The target is an HTH LytTR-type domain-containing protein from Roseivirga: MRKENNILIPTTKGVQLEKIKNILCVCAEGSYSELILTSGAKHMISKNLSNLTSLLPDQTFFRIHSSVIINISHIVEIIENEVVMTNDFHFPIAQRRKKEFLEFLKRNSLAL

The starting design is a 69-residue minibinder: SQVYPKNPEERLQYYKRMYKDKYKEYKEQLEKAEKEKKEEGSVSEELKKRIQELKEDLADYERLIKRLQ

Predicted complex (target, then binder):
């Protein structure tokens, strides 16, 4: 299984190298996606969330709603049908995805 | 110009924007389904599934919006 530490993001100045662990979430913005880093930096990506789901590491990223992929390493808590992220973003968990998401968390987290 | 969902006001604005965007797509897919039925006699299973998913997404956001109002 291949694991990569970096993602290459095209920018107007060239290519920006970012660590995958620093990706907080990716949000749908029309036909584009907005990749949001833990630093608060944002990058528009000309790929949709379906494409990005297949490219991102599948042990740490989960598409909790049609509109958002989150990095589970940056979850603070889950309240009812929302995820709270380390930067205080609140994202919905789609009703149809909730069971699979909770199973995903159990597989990829130490449960006490 | 994009608001992301931190405090309650930003969450309400974000969820309303997402609802509006999804509703627009929902209407477009309904028009596409009507055209497919007229021209081909049936609606594809892929399009039916997409429409159902959009309805569920709209319901998700509607519940979140109601909770914040």
């Amino acid at each position: 299984m291949r694991k990569e530490n970096n993602i290459l993001i095209p920018t107007t100045k060239g290519v920006q190298l970012e660590k995958i662990k620093n990706i907080l979430c990716v949000c749908a913005e029309g036909s584009y996606s907005e990749l949001i880093l833990t630093s608060g930096a944002k990058h528009m990506i000309s790929k949709n969330l379906s494409n990005l789901t297949s490219l991102l590491p599948d042990q740490t990223f989960f598409r909790i709603h049609s509109s958002v992929i989150i990095n589970i390493s940056h979850i603070v808590e889950i309240i009812e049908n929302e995820v709270v992220m380390t930067n205080d973003f609140h994202f919905p968990i789609a009703q149809r995805r909730k069971k699979e998401f909770l199973e995903f968390l159990k597989r990829n987290s130490l449960a006490l | 110009s994009q608001v992301y969902p931190k405090n309650p006001e930003e969450r309400l604005q974000y969820y309303k924007r997402m609802y509006k965007d999804k509703y627009k797509e929902y209407k477009e897919q309904l028009e596409k389904a009507e055209k497919e039925k007229k021209e081909e006699g049936s609606v594809s299973e892929e399009l039916k599934k997409r429409i159902q998913e959009l309805k569920e997404d709209l319901a998700d956001y509607e519940r979140l919006i109601k909770r914040l109002q």

The site includes a target strand carrying Phe89, His90, Phe91 and Pro92, a polar patch at His65, Ser66 and Ser67, and a helix bearing Gln95, Arg96 and Arg97. The binder meets it with an N-terminal loop and two helices. All structures and outcomes here are computed, not measured, and may be mistaken.

Q: What does Q2S+K6M+R17N do to the starting binder?

A: It comes out far behind in the prediction. Ser2 gains a hydrogen bond to target Glu29, and Met6 touches target Asp88 as well as Phe89. However, Asn17 gives up arginine's salt bridge to target Glu29, and binder Asp60 loses target His65. These losses may outweigh the gains.

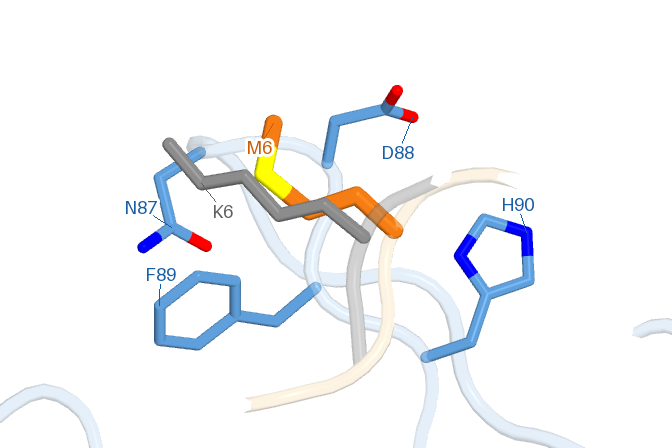
K6M near target Asp88 and Phe89, with the old side chain gray, the new one orange and target residues blue. The close-ups each come from a single predicted structure, whose polar contacts are dashed; only those that persist from model to model count as bonds in the text.

Q: How does K6A+K22E fare?

A: It is far inferior to the start by the score. Ala6 touches target Asp88 instead of Phe89, and Glu22 lacks lysine's hydrogen bond to target Ser66. The binder shifts, and its Tyr4 trades target Glu29 and Glu34 for Ser67, His90 and Phe91.

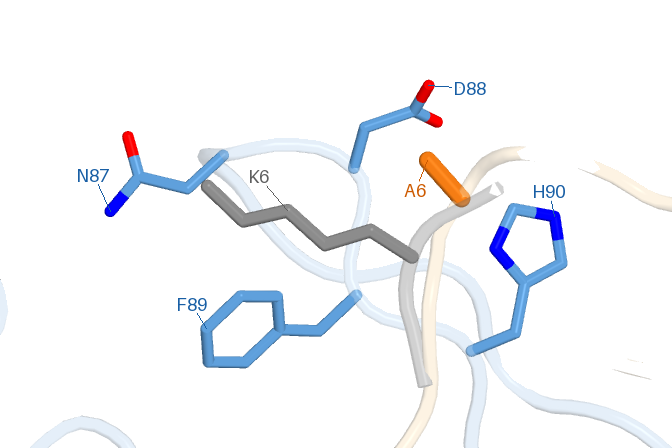
K6A beside target Asp88 and Phe89.

Q: What about P5T+K22Y+E56Y?

A: The predicted effect is strongly negative. Binder Pro5 lay against target His90 and Phe91, with a backbone hydrogen bond to His90, whereas Thr5 only grazes that strand. Tyr22 loses the bond to target Ser66, and Tyr56 touches target Arg96 but cannot form a salt bridge.

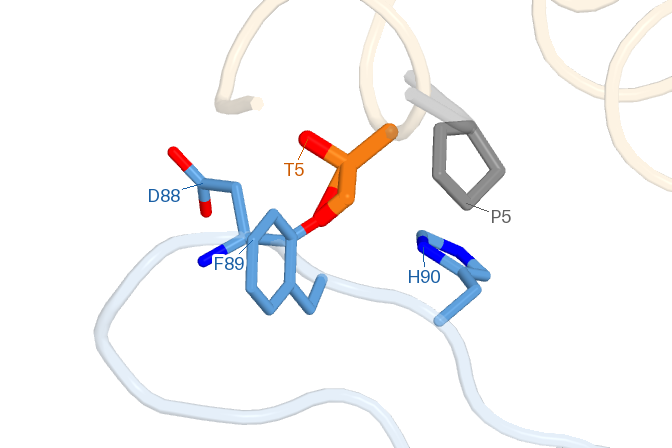
P5T in an overlay with target Asp88, Phe89 and His90.

Q: What follows from K6E+R11Y?

A: The design comes out behind in the prediction. Glu6 lets go of target Phe89. In a shifted pose, Tyr11 reaches that ring and the backbone of target Asp88, but sacrifices arginine's salt bridge to target Glu82.

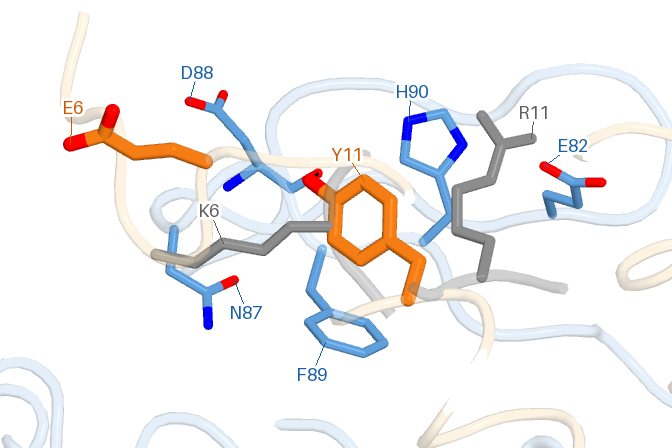
R11Y and K6E near target Glu82, Asp88 and Phe89.

Q: What happens with D60N+R67Q?

A: By the score it is far inferior, and no reliable binding arrangement emerges. Binder Asp60 had hydrogen bonds to target His65 and the Gln95 backbone, while binder Arg67 paired with target Glu80. Both mutations remove a charge, and either could be responsible.

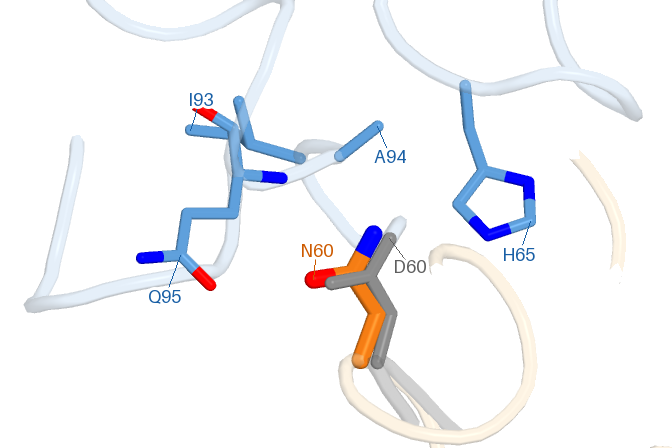
D60N beside target His65, Ala94 and Gln95.

Q: How does Y4F+E56K+D60G compare with the start?

A: It falls far behind in the prediction, with its placement uncertain. Phe4 lacks the hydroxyl available for bonding to target Glu29 and Glu34. Lys56 would bring a positive charge toward target Arg96, and Gly60 has no side chain to offer target His65.

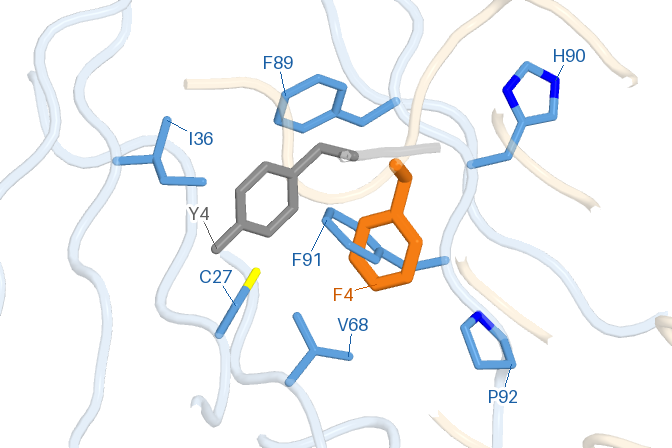
Y4F in an overlay with target Cys27, Ile36 and Phe89.

Q: What does V3P+R63E do?

A: The predicted effect is positive, making this the best design so far. Pro3 rests against target Cys27, where valine had no lasting contact. Binder Glu63 lies along target Gln95 and bonds to its backbone, replacing arginine's hydrogen bond to that residue. An acid plausibly suits the nearby target arginines, though neither mutation is tested alone.

The binder also shifts. Its Tyr4 leaves target Glu29 and Glu34 for Phe91, and its Asp60 now forms salt bridges with target Arg96 and Arg97.

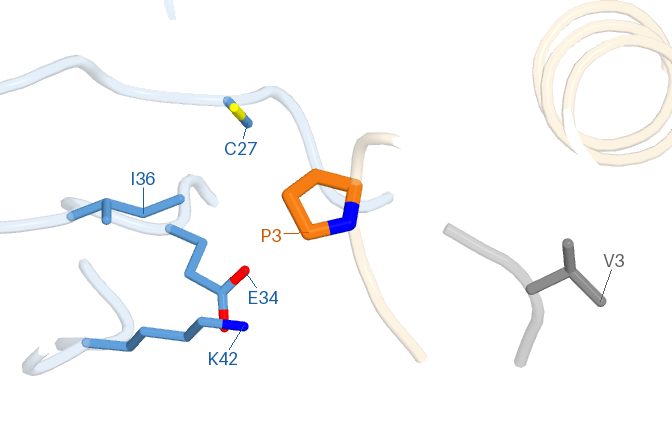
V3P in an overlay with target Cys27, Glu34, Ile36 and Lys42.

Q: With Pro3 and Glu63 carried forward, how does Y4I+E56W+D60L fare?

A: It is far inferior by the score and cannot be placed with confidence. Ile4 removes the ring that lay along target Phe89, His90 and Phe91. Trp56 and Leu60 replace acids paired with target Arg96, probably leaving that charge poorly compensated.

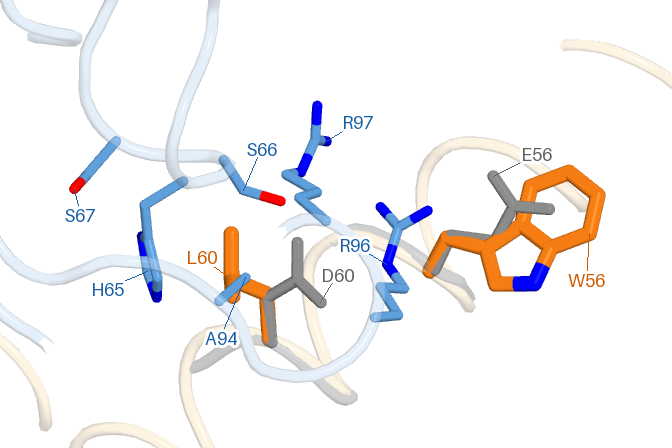
D60L and E56W in an overlay with target His65, Arg96 and Arg97.

Q: And Y15F+D60Q?

A: The predicted effect is heavily negative, with no dependable pose. Phe15 keeps the ring that touched target Pro92. Gln60, longer than aspartate and neutral, cannot keep the salt bridges to target Arg96 and Arg97, making it the likelier cause.

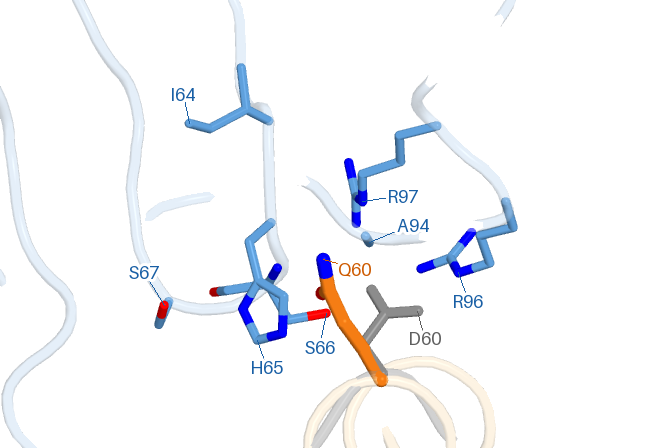
D60Q in an overlay with target His65, Ser66, Arg96 and Arg97.

Q: What comes of D57E+E63R?

A: This design lands far behind in the prediction, without a settled position. Binder Asp57 paired with target Arg63 and bonded to target Ser66, and a longer acid may fit that spacing poorly. Binder position 63 also returns to a positive charge beside target Gln95.

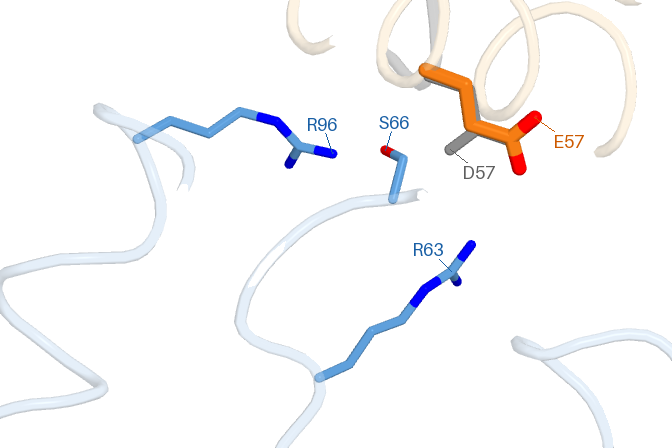
D57E in an overlay with target Arg63, Ser66 and Arg96.

Q: How about P3V+E63Q?

A: The score rates it far inferior, and its docking is uncertain. Val3 removes the proline that touched target Cys27, while Gln63 keeps glutamate's shape without its charge. The old contacts do not explain so large a drop, since the start docked with Val3 and no acid at 63.

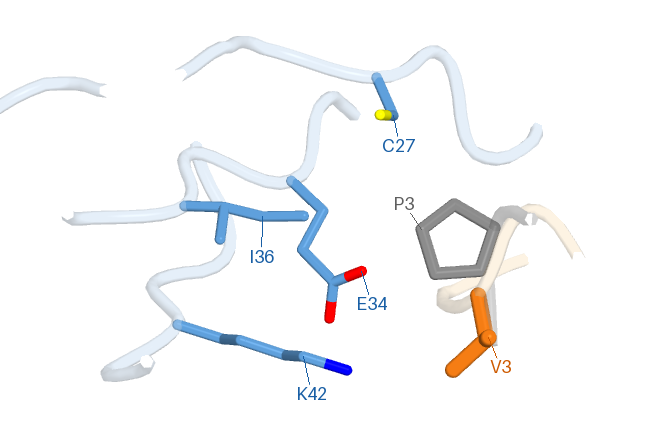
P3V in an overlay with target Cys27 and Lys42.

Q: What is the effect of E56I+D60S?

A: It is strongly negative in the prediction, and no trustworthy complex forms. Neither Ile56 nor Ser60 can pair by charge with target Arg96, and serine also gives up the bridge to target Arg97. Losing these acids probably weakens a central anchor.

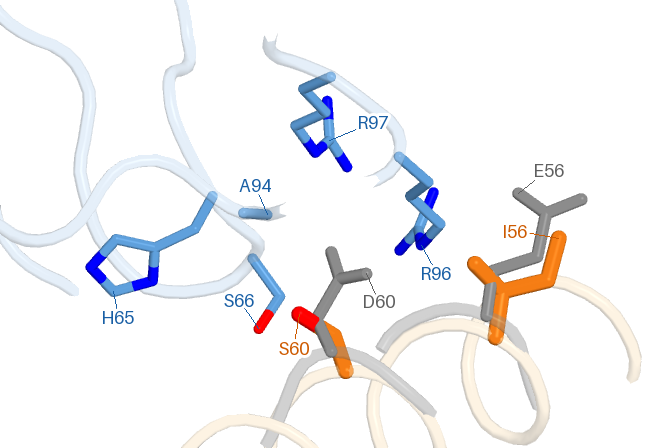
D60S and E56I near target Ser66, Arg96 and Arg97.

Q: Where does P3Y+Y4I+E63N stand?

A: Far behind in the prediction, with the binder's position unresolved. Tyr3 puts a bulky ring where proline met target Cys27, Ile4 removes the ring beside target Phe89 and Phe91, and Asn63 shortens and neutralizes the side chain at target Gln95. Their effects cannot be separated.

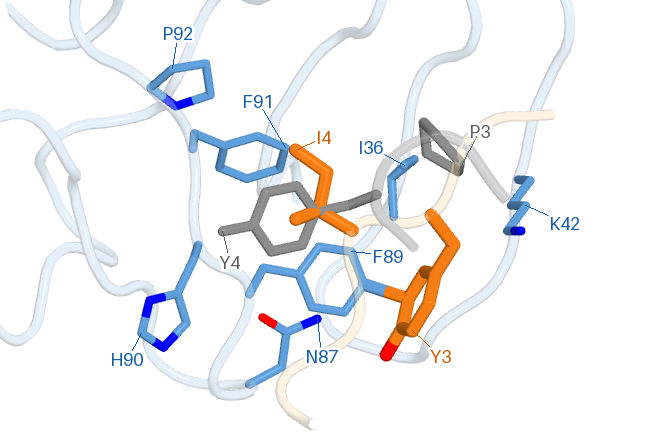
Y4I and P3Y near target Lys42, Phe89 and Phe91.

Q: What does E56D+Y61F+E63I bring?

A: A large negative predicted effect, along with a shifted pose. Asp56 preserves the salt bridge to target Arg96. Phe61 keeps target His65 but loses Ser66 and Ser67, and Ile63 only brushes target Gln95, without the backbone bond. These polar neighbours may prefer polar partners.

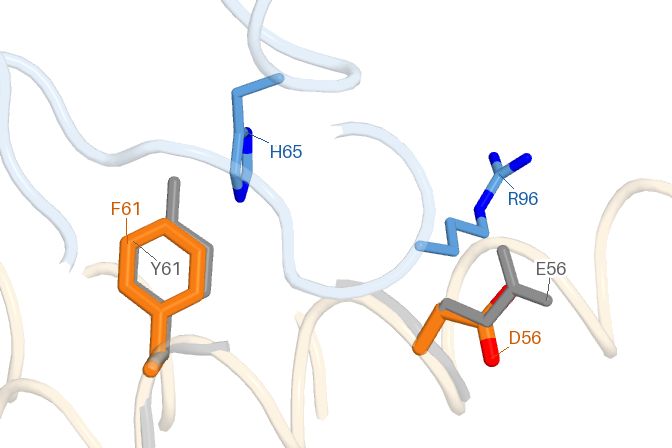
Y61F and E56D in an overlay with target His65 and Arg96.

Q: How does P3V+D60N+L64H turn out?

A: It is far inferior by the score, with no convincing pose. Val3 replaces the proline at target Cys27, Asn60 removes the charge facing target Arg96 and Arg97, and His64 puts a polar ring where leucine fitted against target His65 and Pro92. Each could contribute.

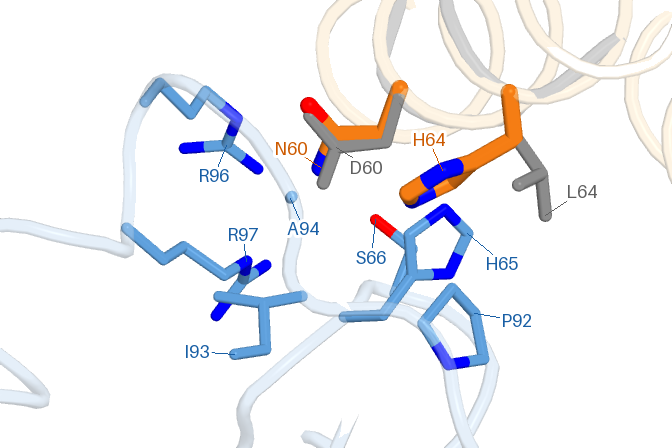
D60N and L64H in an overlay with target His65, Pro92, Arg96 and Arg97.

Q: What about P3D+Y15F+D21E?

A: It comes out ahead in the prediction and becomes the best design so far. Asp3 exchanges proline's contact with target Cys27 for a salt bridge to target Lys42. Phe15 still touches target Pro92, and Glu21, previously out of contact, skims target Gly30. Binder Lys6 gains target Phe89 and the Asn87 backbone.

The new bridge is a plausible cause, though it is not isolated. Phe15 is tolerated here, which strengthens the suspicion that Gln60 hurt Y15F+D60Q.

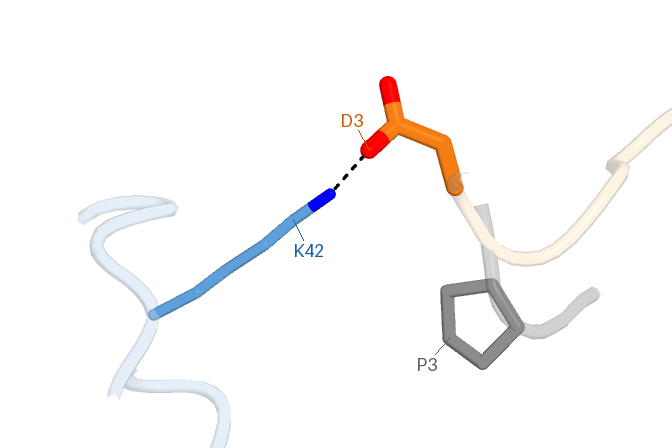
P3D in an overlay with target Lys42.

Q: Building on that design, what does M18E+L64E do?

A: The predicted effect is sharply negative. Binder Met18 only grazed target Ala28 and Glu29. Glu18 bonds to the target Gly30 backbone but sits close to target Glu29, where repulsion is likely. Glu64 keeps target Pro92 but loses His65, and binder Arg67 loses its bonds to the backbone of target Asn81 and Ile93.

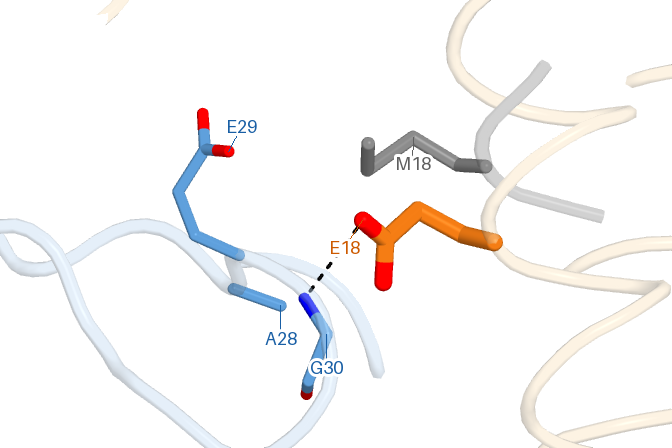
M18E beside target Ala28, Glu29 and Gly30.

Q: And Q2N+M18E+L64E?

A: This too is far inferior to the best design so far by the score. Asn2 loses glutamine's faint contact with target Glu29 and Glu34. Glu18 again crowds target Glu29, while Glu64 loses target His65 and approaches target Glu82. Both new acids face like charges, a probable cost.

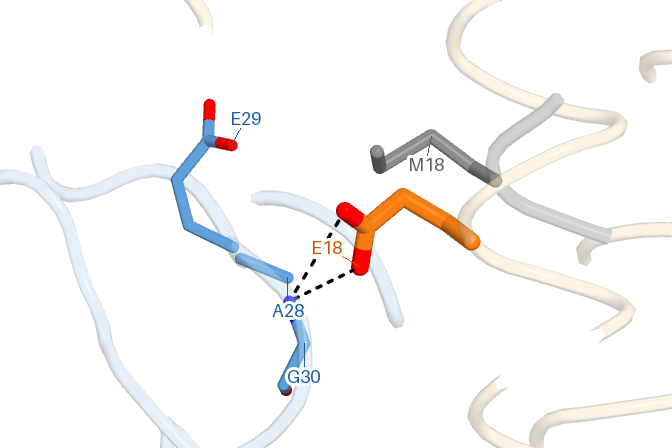
M18E with target Ala28, Glu29 and Gly30.

The best design overall carries V3D+Y15F+D21E+R63E relative to the start. It is far superior by the score, and its interface is confidently predicted: SQDYPKNPEERLQYFKRMYKEKYKEYKEQLEKAEKEKKEEGSVSEELKKRIQELKEDLADYEELIKRLQ

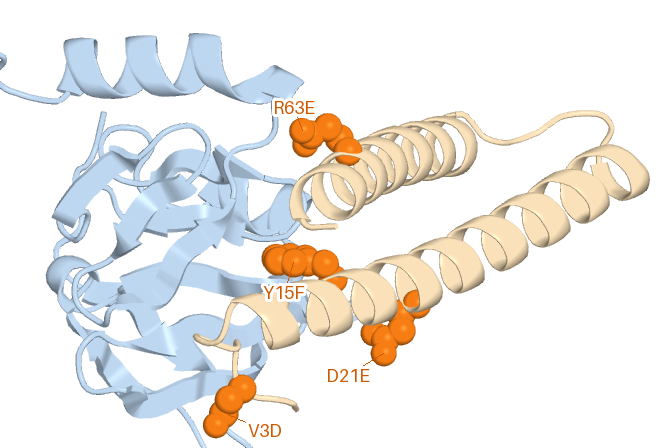
The whole final complex, with the target pale blue, the binder pale orange and side chains that differ from the start as orange spheres.

The predictions favor acids facing this target's basic residues. Binder Asp60 is central, bridging target Arg96 and Arg97 and bonding to His65 and Ser66. Binder Glu56 also pairs with target Arg96, binder Asp57 with target Arg63, and binder Asp3 with target Lys42. Glutamate is favored at binder position 63, near target Gln95.

Aromatic and nonpolar side chains supply the shape. Binder Tyr4 lies against target Phe89 and Phe91, binder Phe15 and Leu64 against target Pro92, and binder Tyr61 against target His65 and Ser67. At the edges, binder Lys6 and Arg67 bond to the target backbone.

The predictions disfavor removing the charge at binder position 56 or 60, losing the tyrosine at 4 or 61, and adding acids at 18 and 64, near target Glu29 and Glu82. Because every mutation came with others, these preferences remain inferences.